Point mutations in a minibinder against a Nocardioides PTS EIIA type-2 domain-containing protein

Target sequence: MNTSSPVSTPDIASLDQDLGADGAAVIRSLAGLLHDAGRISDVDVFVDAALAREALGSTVLPGGLAMPHARSHAVSTSSVAVARLAEPVTFSSGSEPVRLVLLIAAPGDDSAGYLALLQKIATACVKFGFVSDLSDARTPEALAELVNQAVGSR

Starting binder, 69 residues: DEYFEKQFEHFFKIVDKYDEEELRKLFPSEEDFEEFKKLVKKARSNPGKRGFYRAEDLAAMYALFFASQ

Predicted complex (target, then binder):
């Protein structure tokens, strides 16, 4: 159909890996995947933006899902890094343990696209079927496919 | 379903921590704030109608609230 890049790929999907002991460590691990895949140019700049956003109000949802996000000039292409963690992680004090993470990255000059992407991901995250499908995925490819389907990308 | 209702309740526990003046300051435009208030009023008017709360409405409220920077 189009030549546009999908928001997620197997290279930015992590299945049943240990990505760290708290939200900041998990976000940094996933930002590392984004960087290695050419989706962001600077891990520290993007992580600082995502952590600053999380500090304004937790993105942890009931049922063990978090959707940390940031718009940053370090982002070259709208992306969603998706992870199922090996063990539940308490993202921050007082939060429910998290096993599923969707790290949303958008270019700094694309406010409309950022809002649209957030809305599509949030729509999926409030549906049990999406969370159940992520929990049943057997490969990083399946995780990425579920995300791409949710946002209407190939 | 119980999962969706938990998401709905979670969102409103967050929103209910703010008064209107605090909420207004979170939104960069009056248009975004008025749309957010319209969605909130719609959601509160019929709390017992499960078919009334569509995932898209809750997601729109989340997106406007999360992107209010």

The site on the target combines a largely helical stretch from Tyr114 to Val131 with a mostly loop and strand segment from Arg53 to His69. The binder meets it mainly through helices 1 and 4. All structures and effects on binding described here come from computation rather than experiment. Each mutant is built on, and compared with, the incumbent, the best design up to that point.

(1) Looking at Phe4→Tyr, the predicted binding verdict is strongly unfavorable. Phe4, in binder helix 1, rests against target Val126, whereas the mutant cannot be placed reliably on the target. The added hydroxyl may be poorly accommodated in this nonpolar contact.

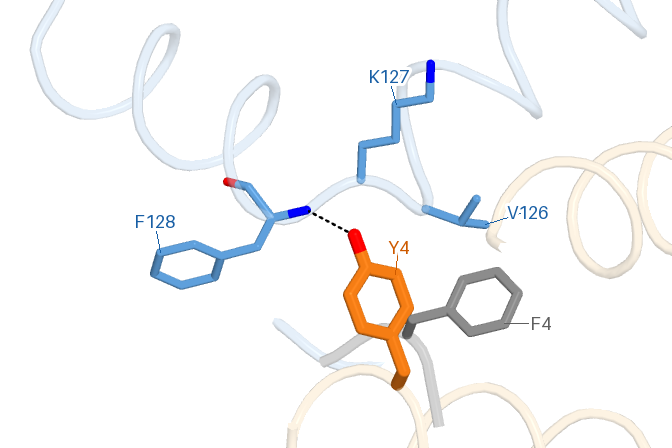
Phe4→Tyr near target Val126, Lys127 and Phe128, with the old side chain gray, the new one orange and target residues blue. The close-ups each come from a single predicted structure, whose polar contacts are dashed; the description keeps to bonds found in a majority of the models.

(2) For Ala60→Arg, the computed result is a gain in binding over the incumbent. Ala60, in binder helix 4, only grazes target Gln119. Arginine lies along that residue and hydrogen-bonds to it, so its reach and donor groups probably explain the gain. The mutation is carried forward.

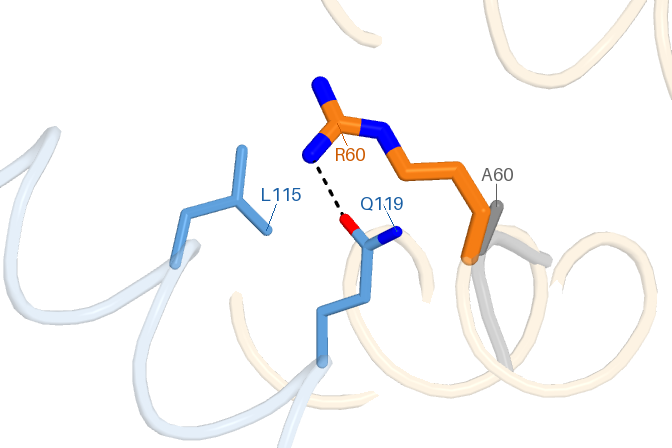
Ala60→Arg with target Leu115 and Gln119.

(3) If His10→Gln is introduced, the binder is predicted to be a much looser partner. His10, in helix 1, hydrogen-bonds to the backbone of target Val60 and leans against target Pro62. The mutant has no dependable docked arrangement. Glutamine can also hydrogen-bond, which suggests that the ring's shape or bonding geometry matters.

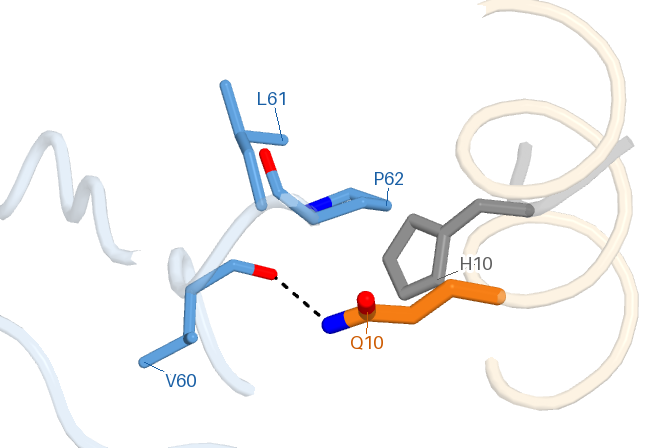
His10→Gln with target Val60, Leu61 and Pro62.

(4) As for Ala63→Val, the binder is expected to bind about as well as before. Both side chains contact target Leu118 and Gln119 from helix 4. Elsewhere, the backbone of binder Glu56 gains a hydrogen bond to target Gln119, and binder Phe66 reaches target Gly57. However, binder Arg60 loses its hydrogen bond, and binder Tyr62 leaves target Leu61 and Val126. These shifts may cancel, and Ala63 stays.

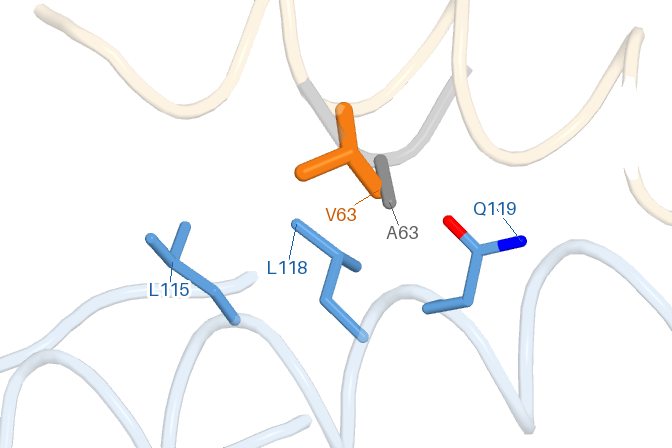
Ala63→Val with target Leu115, Leu118 and Gln119.

(5) Gln7→Gly has a large loss of affinity as its predicted outcome. Gln7, in binder helix 1, hydrogen-bonds to the backbone of target Pro62 and touches both that proline and target Val126. The mutant's placement is uncertain. Glycine has no side chain to make these contacts and may also loosen the helix.

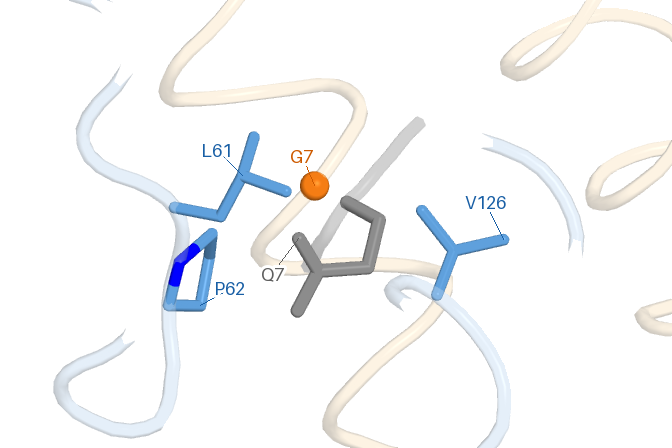
Gln7→Gly with target Leu61, Pro62 and Val126.

(6) For Tyr3→Ile, the modelled verdict is strongly unfavorable. Tyr3, in binder helix 1, hydrogen-bonds to the backbone of target Cys125 and nestles among target Val126, Lys127, Phe128 and Val131. No trustworthy complex emerges with isoleucine, which has neither the broad ring nor the hydroxyl.

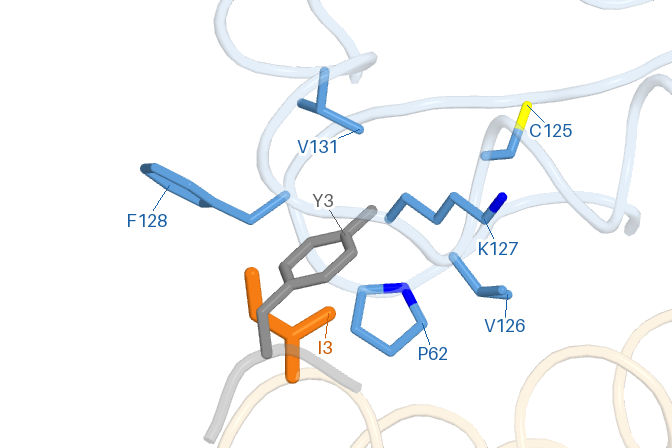
Tyr3→Ile with target Pro62, Cys125 through Phe128, and Val131.

(7) Predicted binding of the Arg60→Glu mutant shows a loss relative to the incumbent. Glutamate still lies against target Gln119, but the hydrogen bond disappears. The shorter, negatively charged side chain apparently cannot reproduce arginine's role as a donor.

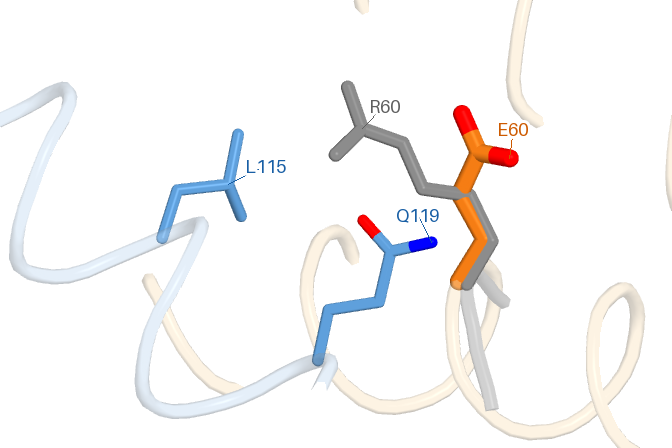
Arg60→Glu with target Leu115 and Gln119.

(8) With Tyr3→Leu, the target is expected to find the binder a far looser partner. Tyrosine's bond to target Cys125 and its surrounding contacts give way to an unresolved binding mode. Leucine suits helices better than isoleucine and also fares badly, suggesting that a helix-friendly hydrophobic residue is not enough here.

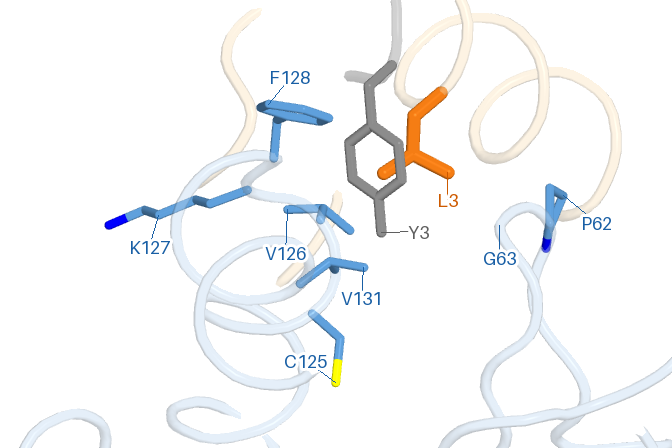
Tyr3→Leu with target Pro62, Gly63, Cys125 through Phe128, and Val131.

(9) As for Leu58→Val, the binder ends up with weaker predicted binding. Leu58 extends from helix 4 to sit against target Val126, which valine only brushes. The shorter side chain probably leaves this hydrophobic contact underfilled.

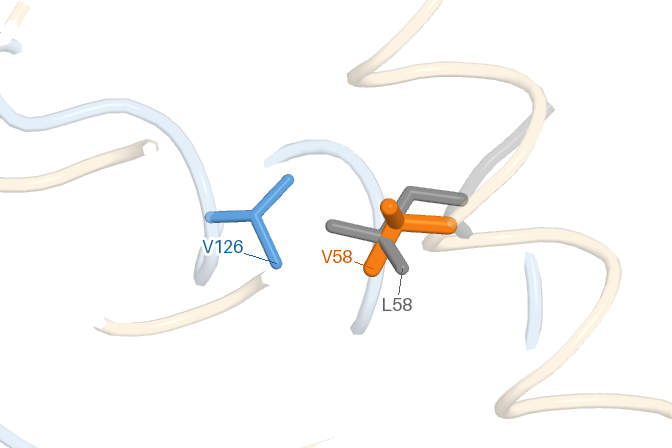
Leu58→Val with target Val126.

(10) The predicted outcome of Phe4→Ile is a loss of affinity. Isoleucine makes only marginal contact with target Val126. Binder Tyr3 also loses touch with target Val131, and binder Leu64 with target Leu115. Together with the tyrosine result, this points to a need for a ring that is both large and nonpolar.

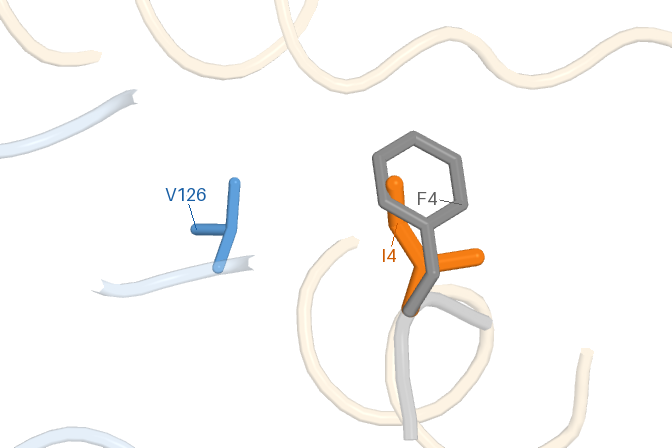
Phe4→Ile with target Val126.

(11) Looking at Arg60→Trp, the computed verdict is unfavorable. Tryptophan covers target Leu115 as well as Gln119, but forms no hydrogen bond to the latter. Glutamate lacks that bond too, so it seems to count for more than extra nonpolar contact.

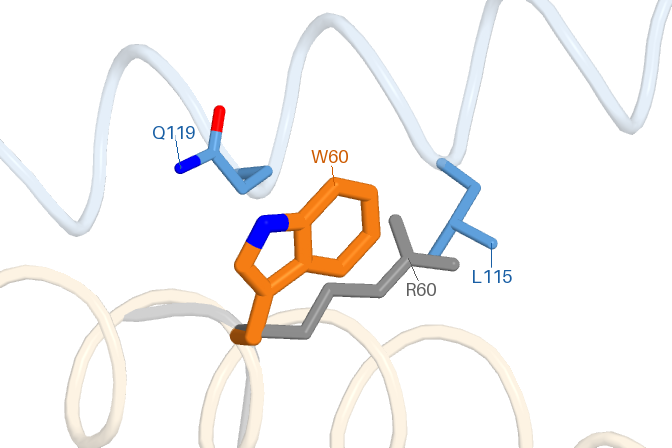
Arg60→Trp with target Leu115 and Gln119.

(12) For Tyr3→Arg, the result is a large loss in predicted binding. Where tyrosine bonds to target Cys125 and fits among its neighbors, arginine leaves the binder without a credible position. Length and donor groups appear no substitute for the phenol ring. None of the replacements separates the ring's contribution from the hydroxyl's.

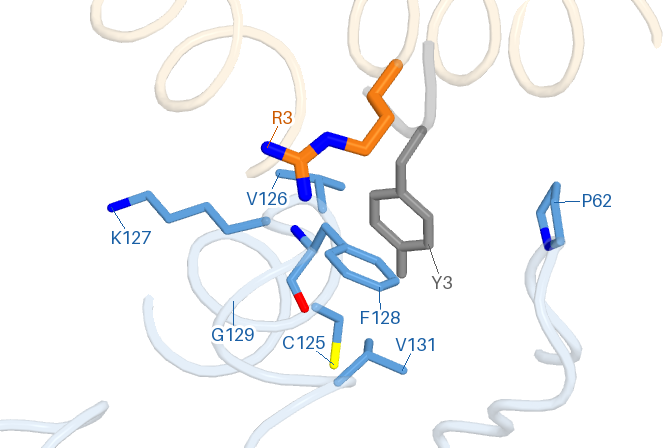
Tyr3→Arg, laid onto the earlier design's pose, with target Pro62, Cys125 through Gly129, and Val131.

(13) If Ala59→Gly is introduced, the binder is predicted to be a tighter partner. Ala59, in helix 4, presses against target Ala122 and Thr123, while glycine only skims these and target Gln119. The lighter contact does not itself explain the gain, though removing the methyl group may let the facing helices settle better. The mutation is carried forward.

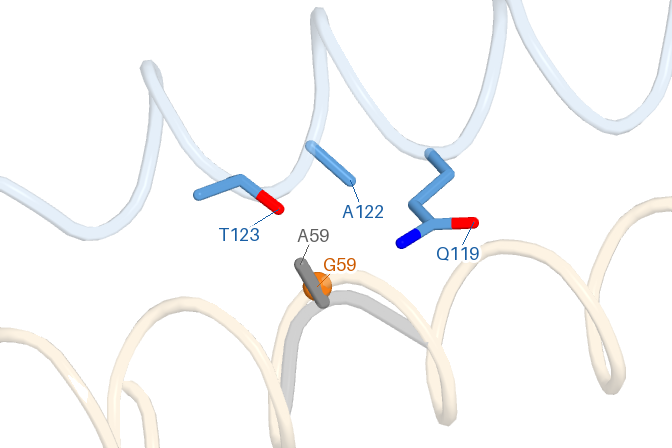
Ala59→Gly with target Gln119, Ala122 and Thr123.

(14) As for Asp19→Ser, modelled binding remains about the same. The position lies in a binder loop, and neither residue makes lasting contact with the target, which probably explains the indifference. Asp19 stays.

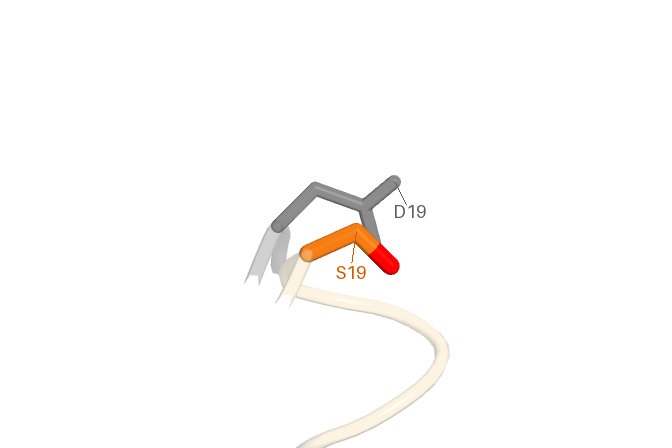
Asp19→Ser, with no target residue close enough to be drawn.

(15) Tyr62→Ile gives a predicted gain of affinity. Binder Tyr62, in helix 4, contacts target Leu61 and Val126, whereas isoleucine meets target Ala122 instead. A compact aliphatic group may fit better against the target helix, although the exchange of contacts alone does not establish why. This mutant becomes the incumbent.

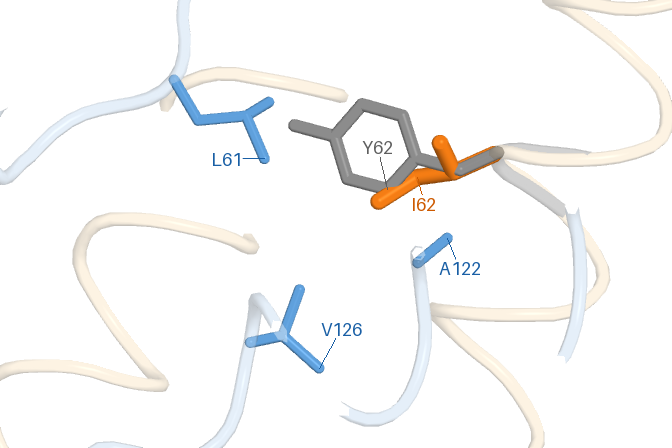
Tyr62→Ile with target Leu61, Ala122 and Val126.

(16) For Ala55→Pro, the computed verdict is neutral. Both residues rest against target Lys127 from binder helix 4. Proline often disrupts helices, but its position near the start of this one may make it tolerable. Ala55 is retained.

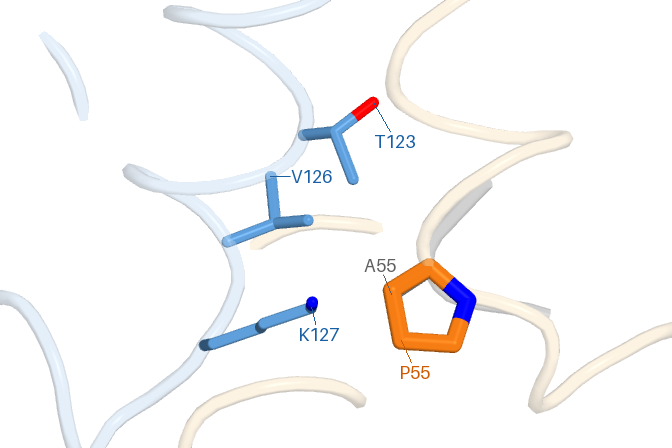
Ala55→Pro with target Thr123, Val126 and Lys127.

(17) Predicted binding of the Lys6→Arg mutant is on a par with the incumbent. In the incumbent, Lys6 of helix 1 makes only glancing contact with target Pro62. Arginine engages it more fully and forms a salt bridge with target Glu96. These additions bring no clear benefit, perhaps because water competes for the charged groups, and Lys6 stays.

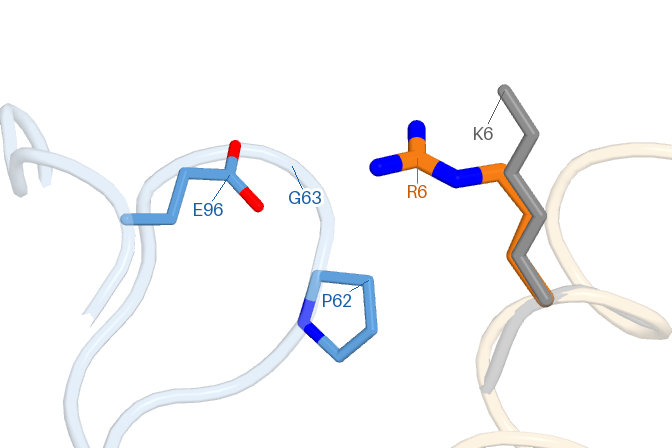
Lys6→Arg with target Pro62, Gly63 and Glu96.

The best design overall carries Ala59→Gly/Ala60→Arg/Tyr62→Ile. It is predicted to bind far better than the starting binder, and its interface is modelled with confidence.

Final sequence: DEYFEKQFEHFFKIVDKYDEEELRKLFPSEEDFEEFKKLVKKARSNPGKRGFYRAEDLGRMIALFFASQ

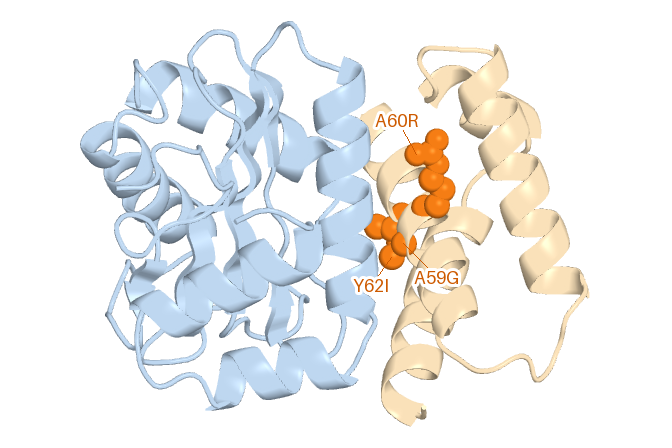
The whole final complex, with the target pale blue, the binder pale orange and side chains that differ from the start as orange spheres.

The predictions favor keeping the contact face of binder helix 1. Tyr3, Gln7 and His10 hydrogen-bond to the target backbone at Cys125, Pro62 and Val60, respectively, while also making close nonpolar contacts. Target Val126 draws together binder Tyr3, Phe4, Gln7 and, from helix 4, Leu58. It appears to want a nonpolar ring at binder position 4 and the full reach of leucine at 58.

On binder helix 4, the predictions favor glycine at 59, a long hydrogen-bond donor at 60 for target Gln119, and compact, hydrophobic isoleucine at 62 against target Ala122. Binder Phe66 also contacts target Thr59, Met67 and His69 and bonds through its backbone to target Arg53, but its importance is untested. The substitutions tried at binder positions 6, 19, 55 and 63 make little predicted difference. The changes to avoid are aliphatic residues or arginine at binder position 3, tyrosine or isoleucine at 4, glycine at 7, glutamine at 10, valine at 58, and glutamate or tryptophan in place of Arg60.